A minibinder against the hydrogenase chaperone HybE

The starting design is a 75-residue minibinder whose two helices and long C-terminal loop lie against HybE, a [NiFe]-hydrogenase assembly chaperone from Burkholderiales. All structures and binding outcomes here are computed, with no affinity measurements behind them.

Target: MKPLLEPRVQALVAYFERVQAERMQGIPLLNAALRVEAIGFEWSTTEGDDPVAEGVLITPWFMSLVRLPALALPHHGRVGRSFVRDFGSERFDFIGAHDPAIGYHETCALFSPMGEFATQALARETARQGLALTRPAPQGTPPPVPSRRAFFLGGRA

Starting design: MSKEEKLEKLDKAYEEFVKALEKLKRELASGNVSPEELKRLKRELRRAYKNLEKAFEEYFEDPPMKFSSSNPYLQ

Folding the sequences together gives this model.
Amino acid sequence: MKPLLEPRVQALVAYFERVQAERMQGIPLLNAALRVEAIGFEWSTTEGDDPVAEGVLITPWFMSLVRLPALALPHHGRVGRSFVRDFGSERFDFIGAHDPAIGYHETCALFSPMGEFATQALARETARQGLALTRPAPQGTPPPVPSRRAFFLGGRA
Amino acid sequence: MSKEEKLEKLDKAYEEFVKALEKLKRELASGNVSPEELKRLKRELRRAYKNLEKAFEEYFEDPPMKFSSSNPYLQ
Repeated sequence: MKPLLEPRVQALVAYFERVQAERMQGIPLLNAALRVEAIGFEWSTTEGDDPVAEGVLITPWFMSLVRLPALALPHHGRVGRSFVRDFGSERFDFIGAHDPAIGYHETCALFSPMGEFATQALARETARQGLALTRPAPQGTPPPVPSRRAFFLGGRA
Repeated sequence: MSKEEKLEKLDKAYEEFVKALEKLKRELASGNVSPEELKRLKRELRRAYKNLEKAFEEYFEDPPMKFSSSNPYLQ
């Protein structure tokens, strides 16, 4: 049985809206210009019995690639552990997380904190651009100049 | 360390991160930064980012997100 994508993604959004309301009060790095928003989620094209929704989540304190299983699964000890996962046509290090409302899920932070985003529209554009780097380019579009690793993982010494 | 002390540390770490980032942005906009000075500014920003991550993780018992090993501000 395959659950609908939209209700699953809305549960993810609602969870982080609750985290914002309940845990982020008074935290100086919270960007009040932003709101929780899911960008470009779609089911994985990878074959298997365990469908995973892939997209970008914007919040007032981080922006992450998210792998969200179709079912609210147990974590089986994976919380805080790092795994190399496919995301679209790319591979990233994801960290396991869990909450009873959405179950096991995995994230790869693109930005934290979010202070450079003055508006939701700017954050949304950045999320769409990052997501496009993970998906097959439309025919005739030049490849992005920066490597996908440097863009998403940043410059490390 | 008390919760109040951890929040104060987080606040200071965030202030230092913002200062380091704004300094890097200002020097880049000037057009007069040497490669060596740029390296120093990036190293300072990297340290401030790591300190922010640490202070965030110390403040929250179950942090509401994990900083990645990447640092997108040091592109």

The binder's helices present Leu10, Tyr14, Phe17, Leu52, Phe56, Tyr59 and Phe60 to a largely nonpolar patch that includes target Ile27, Pro28, Leu29 and Pro113. Its loop runs past target Trp61 and Phe62, along the strands bearing Ile95 and Ala109, and on to Phe111 and Glu116. Each step mutates the template, the best design so far, and is compared with it.

The first step, P63L+Y73H, is predicted to bind worse. In the binder's loop, Leu63 gains packing against target Arg23, but His73 keeps none of the tyrosine's contacts with target Phe111, Pro113 and Glu116. The binder also shifts position. The smaller ring may fail to anchor the end of the loop, though losing the rigid proline could matter too.

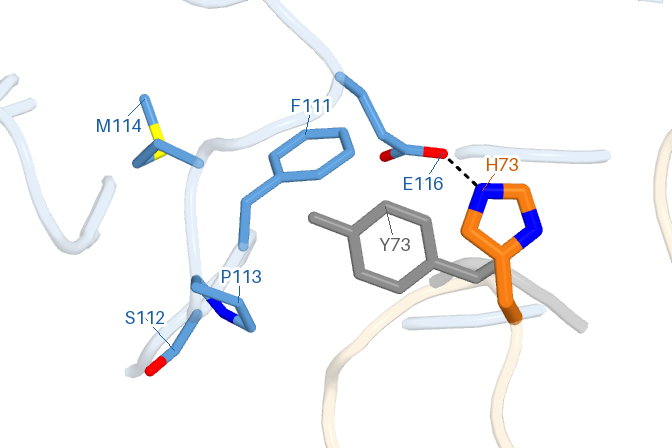
Y73H beside target Phe111, Pro113 and Glu116, with the old side chain gray, the new one orange and target residues blue. These views use one predicted model apiece and draw its polar contacts as dashes; the text counts only contacts that most of the models share.

With P63D+M65N, predicted binding is far weaker, and no reliable placement emerges. Binder Pro63 only grazes target Arg23 in the template, whereas Met65 rests against target Trp61, Phe62 and Ser112. A short, polar asparagine is probably a poor substitute beside those aromatic rings.

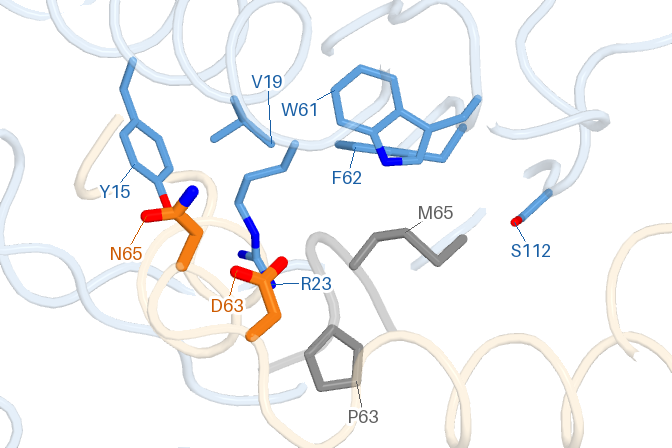
P63D+M65N overlaid on the template's pose, near target Arg23, Trp61 and Phe62.

S68R+S69Y+N71D is expected to hurt. Binder Ser68 packs against target Ala109 and hydrogen-bonds to its backbone, while the much longer arginine reaches instead to target Ile95 and the backbone of Asp93. Binder Tyr69 finds no lasting partner, and Asp71 only brushes the target's tail. Giving up the close fit at Ala109 may be the cost.

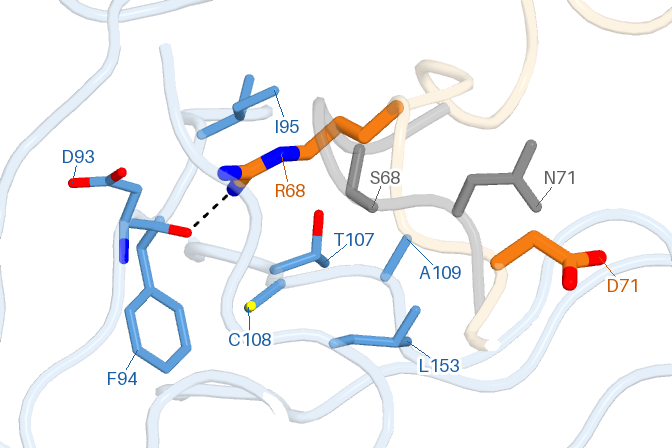
S68R and N71D with target Asp93, Ile95, Ala109 and Leu153.

Predicted affinity increases with D11S+L52F, which becomes the template. On the first helix, Ser11 touches target Pro28 as the aspartate did, but without a charge. On the second, Phe52 keeps the leucine's contact with target Pro113 and extends to Leu29, which binder Leu10 now meets as well. The larger ring plausibly fills this nonpolar patch more completely, although the two mutations are not separated.

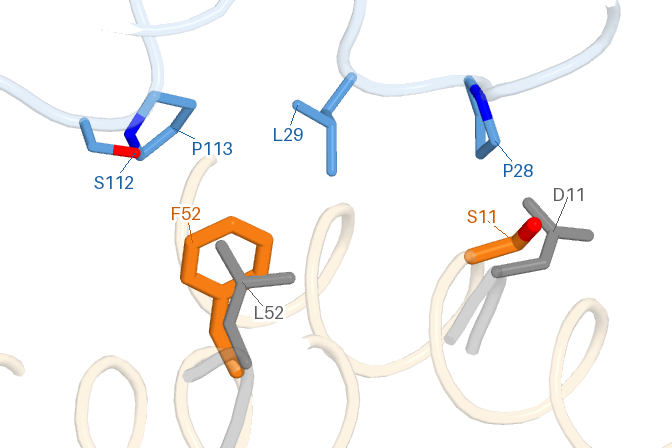
D11S+L52F against target Pro28, Leu29 and Pro113.

D62E+M65L is predicted to diminish binding sharply, leaving the complex without a dependable pose. Binder Asp62 hydrogen-bonds to target Arg23 through its backbone, which glutamate could also do. That points tentatively to position 65, where branched leucine, though nonpolar, may not fit against target Trp61 and Phe62 as flexible methionine does.

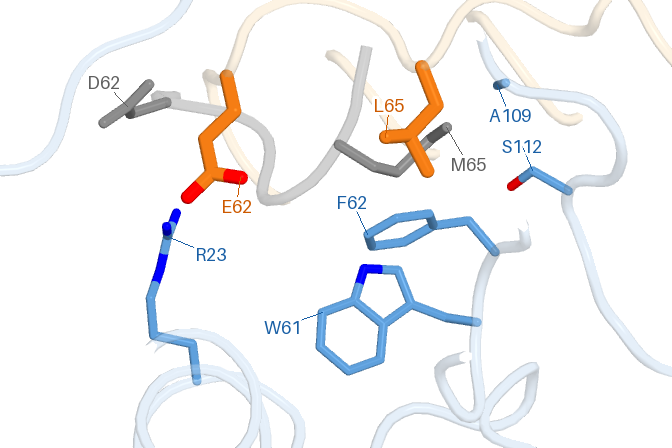
D62E+M65L superimposed on the template's pose, with target Arg23, Trp61 and Phe62.

K66R+P72V, both in the loop, is predicted to bind better and is carried forward. Arg66 retains the lysine's contact with target Ile95 and adds Gly80. Val72 keeps the proline's contacts with target Phe152 and Leu153, adds Phe111, and forms a backbone-to-backbone hydrogen bond with Leu110. Unlike proline, valine has a backbone NH, which may help the loop pair with this strand. Binder Lys25 also gains a salt bridge to target Glu116.

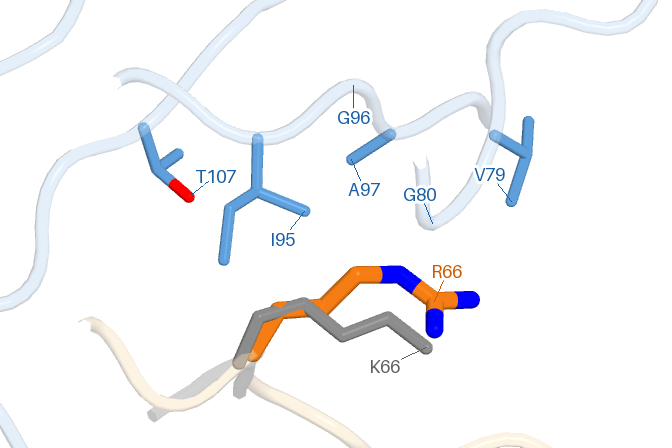
K66R near target Val79, Gly80 and Ile95.

Predicted binding is weaker for L28N+D62M. Asn28, on the first helix, loses the leucine's contact with target Ala157. Met62 preserves the backbone hydrogen bond to target Arg23, but nearby binder Pro64 loses its own to target Trp61. These losses may outweigh the new contacts that binder Phe60 and Asn71 make.

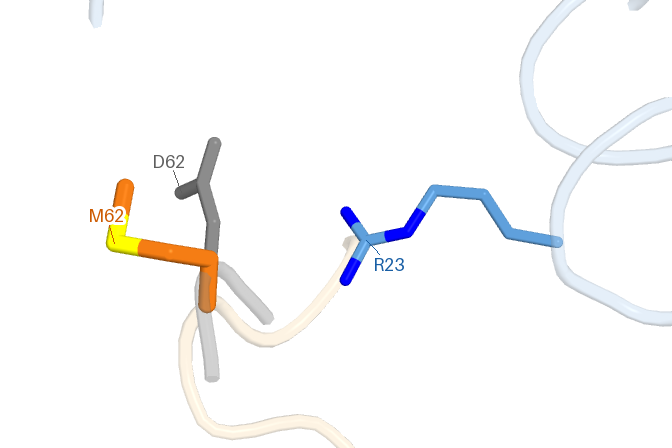
D62M next to target Arg23.

L21F+Y49D is expected to hurt considerably. Phe21, on the first helix, lies against target Glu116 just as the leucine did. On the second helix, Asp49 trades the tyrosine's hydrogen bond to the backbone of target Ser112 for a salt bridge with Arg149. Meanwhile binder Lys25 loses its salt bridge, and Ser68 comes away from target Cys108 and Ala109. The new charge pair seems poor compensation for these wider disturbances.

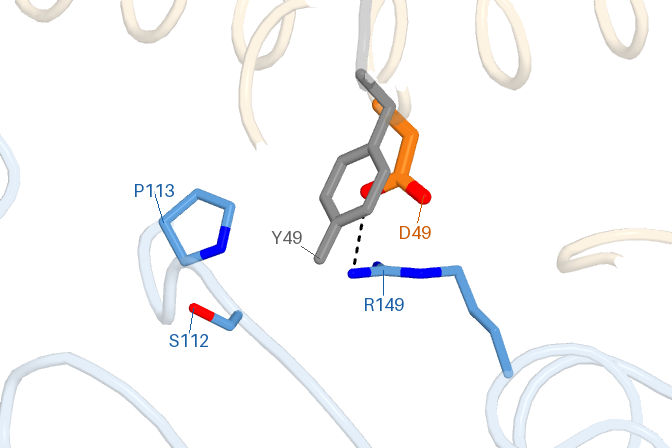
Y49D with target Ser112, Pro113 and Arg149.

V18A+E53K+Y73Q is predicted to boost binding and becomes the template. Helix positions 18 and 53 make no lasting target contact before or after. Gln73 keeps the tyrosine's packing against target Phe111 and hydrogen bond to Glu116, and adds hydrogen bonds to the backbone of Ser112 and Pro113. Its flexible amide, both donor and acceptor, is the likeliest source of the gain, though the helix mutations may act indirectly. Binder Tyr49 loses its bond to target Ser112 here, so that bond appears dispensable.

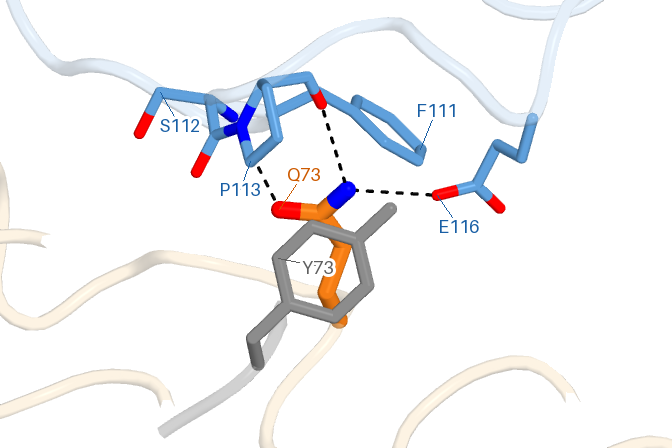
Y73Q among target Phe111, Ser112, Pro113 and Glu116.

Predicted affinity decreases steeply with L10S+S68E. Ser10 gives up the leucine's hold on target Leu29. Glu68 leaves target Cys108 and Ala109 for Phe111 and Ser112, the binder shifts, and Val72 loses its backbone pairing with target Leu110. As with arginine earlier, a long charged side chain at 68 seems unable to occupy the serine's niche, but the lost helix contact could count as much.

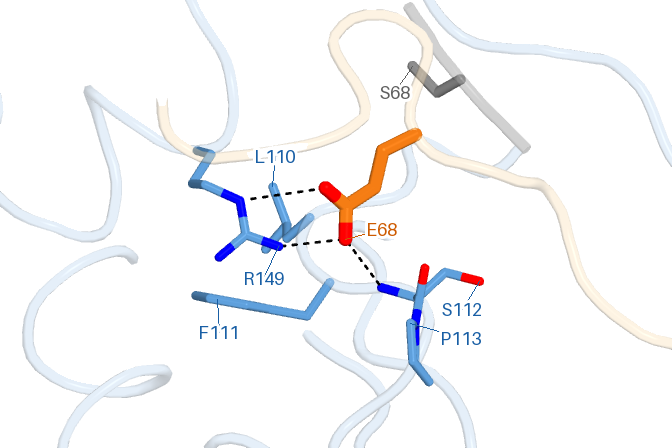
S68E near target Leu110, Phe111 and Ser112, with the earlier binder overlaid on the new pose.

Y14Q+M65N is predicted to bind much worse, and its position on the target becomes uncertain. Binder Tyr14 spans target Pro28, Leu29 and Pro113, offering a broad ring that glutamine cannot match. Asn65 again removes the methionine from target Trp61 and Phe62, so both the helical face and the loop probably suffer.

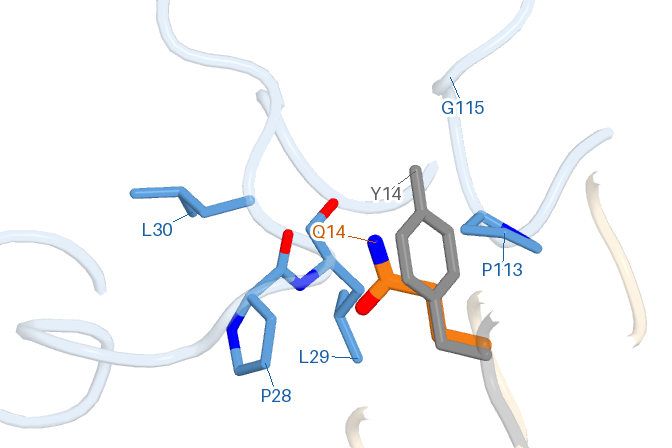
Y14Q placed on the template's pose, with target Pro28, Leu29 and Pro113.

For F52L+R66H+V72P, predicted binding is far weaker. Leu52 no longer reaches target Leu29, His66 keeps target Ile95 but loses Gly80, and Pro72 forfeits the backbone bond to target Leu110 and the packing against Phe111. This undoes contacts gained in earlier steps and supports their combined value, without showing which matters most.

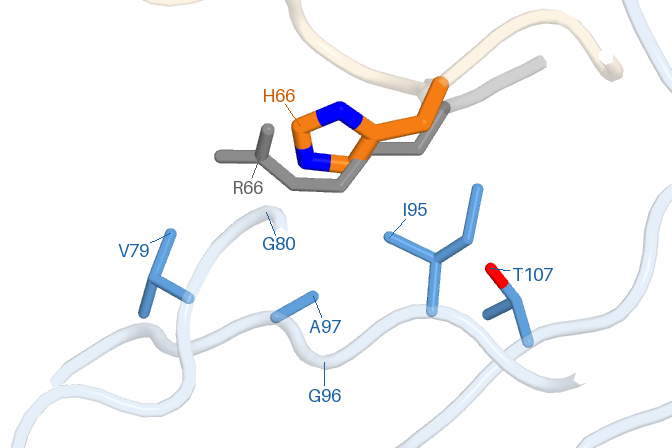
R66H beside target Gly80 and Ile95.

L7F+F60L+M65K is expected to hurt badly and yields no trustworthy pose. Binder Leu7 is peripheral in the template, but Phe60, at the end of the second helix, covers target Met24 and Ile27. Leucine offers less surface there, and Lys65 would bring a charge to the methionine's site by target Trp61 and Phe62. Either could unsettle the complex.

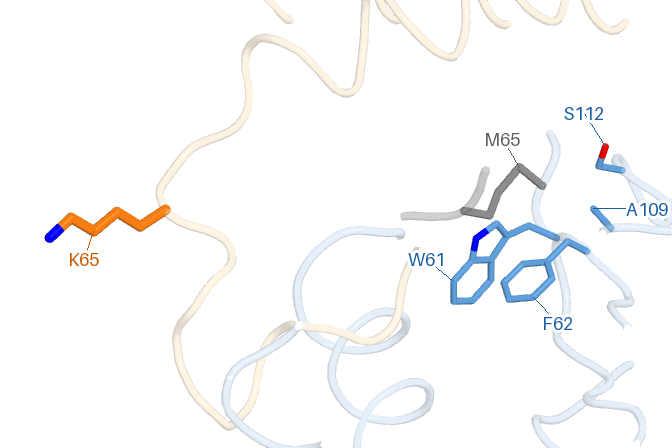
M65K overlaid on the template's pose, near target Trp61, Phe62 and Ser112.

L10Q+R66Y+Q75M is predicted to diminish binding greatly. Polar Gln10 only skims target Leu29, where the leucine packed. Tyr66 keeps target Gly80 and Ile95 and adds Val79, while the terminal Met75 finds target Leu153. The added contacts do not explain the drop, which may reflect the loosened first helix or the loss of the arginine's charge.

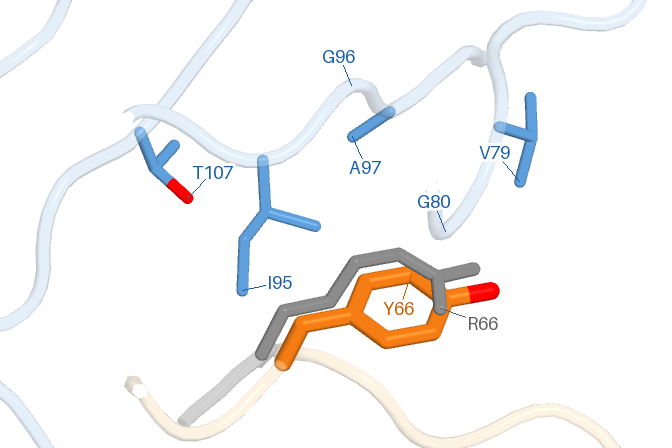
R66Y against target Val79, Gly80 and Ile95.

Predicted affinity decreases with M65G+S70N+V72L. Gly65 retains just a glancing contact with target Phe62, and binder Pro64 stops packing against target Met24 and Trp61. Asn70 engages target Phe92, Cys108 and the backbone of Asp93, where serine made little contact. Leu72 keeps the backbone bond to target Leu110 and reaches Phe152 and Leu153. These gains may cushion the missing methionine, or glycine may be less disruptive than an ill-fitting side chain.

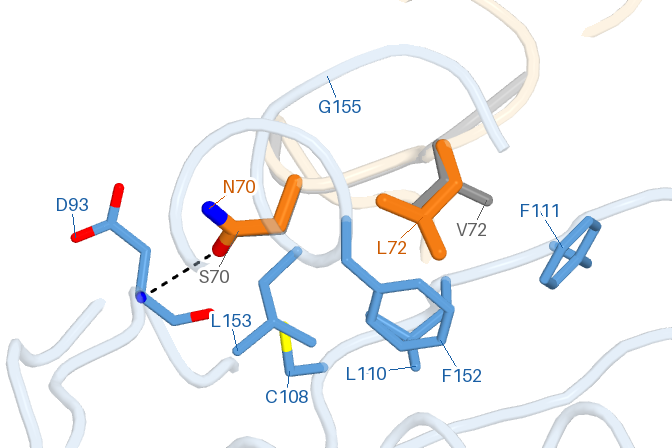
S70N and V72L with target Asp93, Cys108, Leu110 and Phe111.

Y14E+F67R is predicted to bind far worse, with no convincing pose. Glu14 would put a charge where the tyrosine covers target Pro28, Leu29 and Pro113, and Arg67 replaces a loop phenylalanine that rests on target Ser112. Both swap aromatic packing for a charged group that is probably costly to bury.

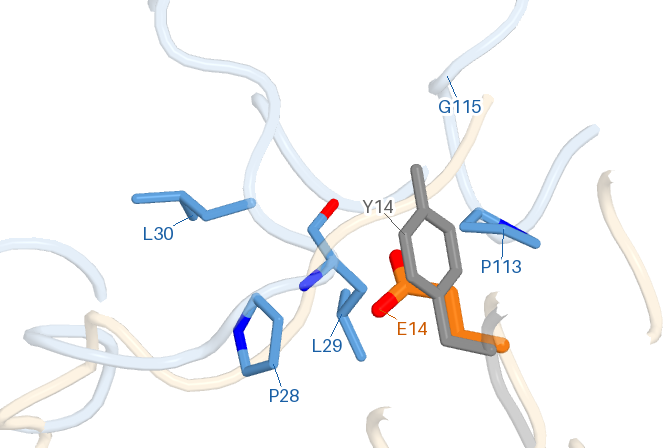
Y14E superimposed on the template's pose, with target Pro28, Leu29 and Pro113.

The best design overall is the template left by the ninth step, carrying D11S+V18A+L52F+E53K+K66R+P72V+Y73Q. It is predicted to bind far better than the starting design, and its interface is modelled with confidence.

Final design: MSKEEKLEKLSKAYEEFAKALEKLKRELASGNVSPEELKRLKRELRRAYKNFKKAFEEYFEDPPMRFSSSNVQLQ

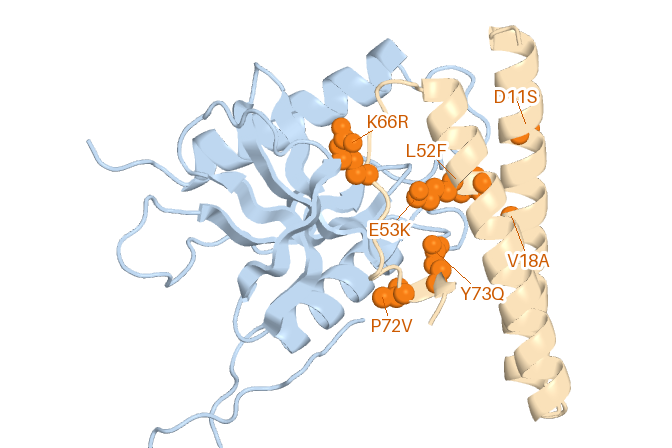
The whole final complex, with the target pale blue, the binder pale orange and side chains that differ from the start as orange spheres.

Because mutations always come in groups, the preferences at single positions are inferences. On the helices, the predictions favor a broad nonpolar face over target Met24, Ile27, Pro28, Leu29 and Pro113: leucine at binder position 10 and aromatic rings at 14, 52 and 60, supported by Phe17, Phe56 and Tyr59. Every variant with a polar or charged residue at 10 or 14 has much weaker predicted binding.

In the loop, they favor methionine at 65 against target Trp61 and Phe62, arginine at 66 over target Gly80 and Ile95, phenylalanine at 67, and a small serine at 68 beside target Ala109. Position 72 suits a nonpolar residue such as valine whose backbone can pair with target Leu110, and 73 a glutamine that hydrogen-bonds to target Ser112, Pro113 and Glu116. The predictions argue against replacing Met65, putting long charged side chains at 68, returning to proline at 72, or trading established packing for new contacts with the target's C-terminal tail.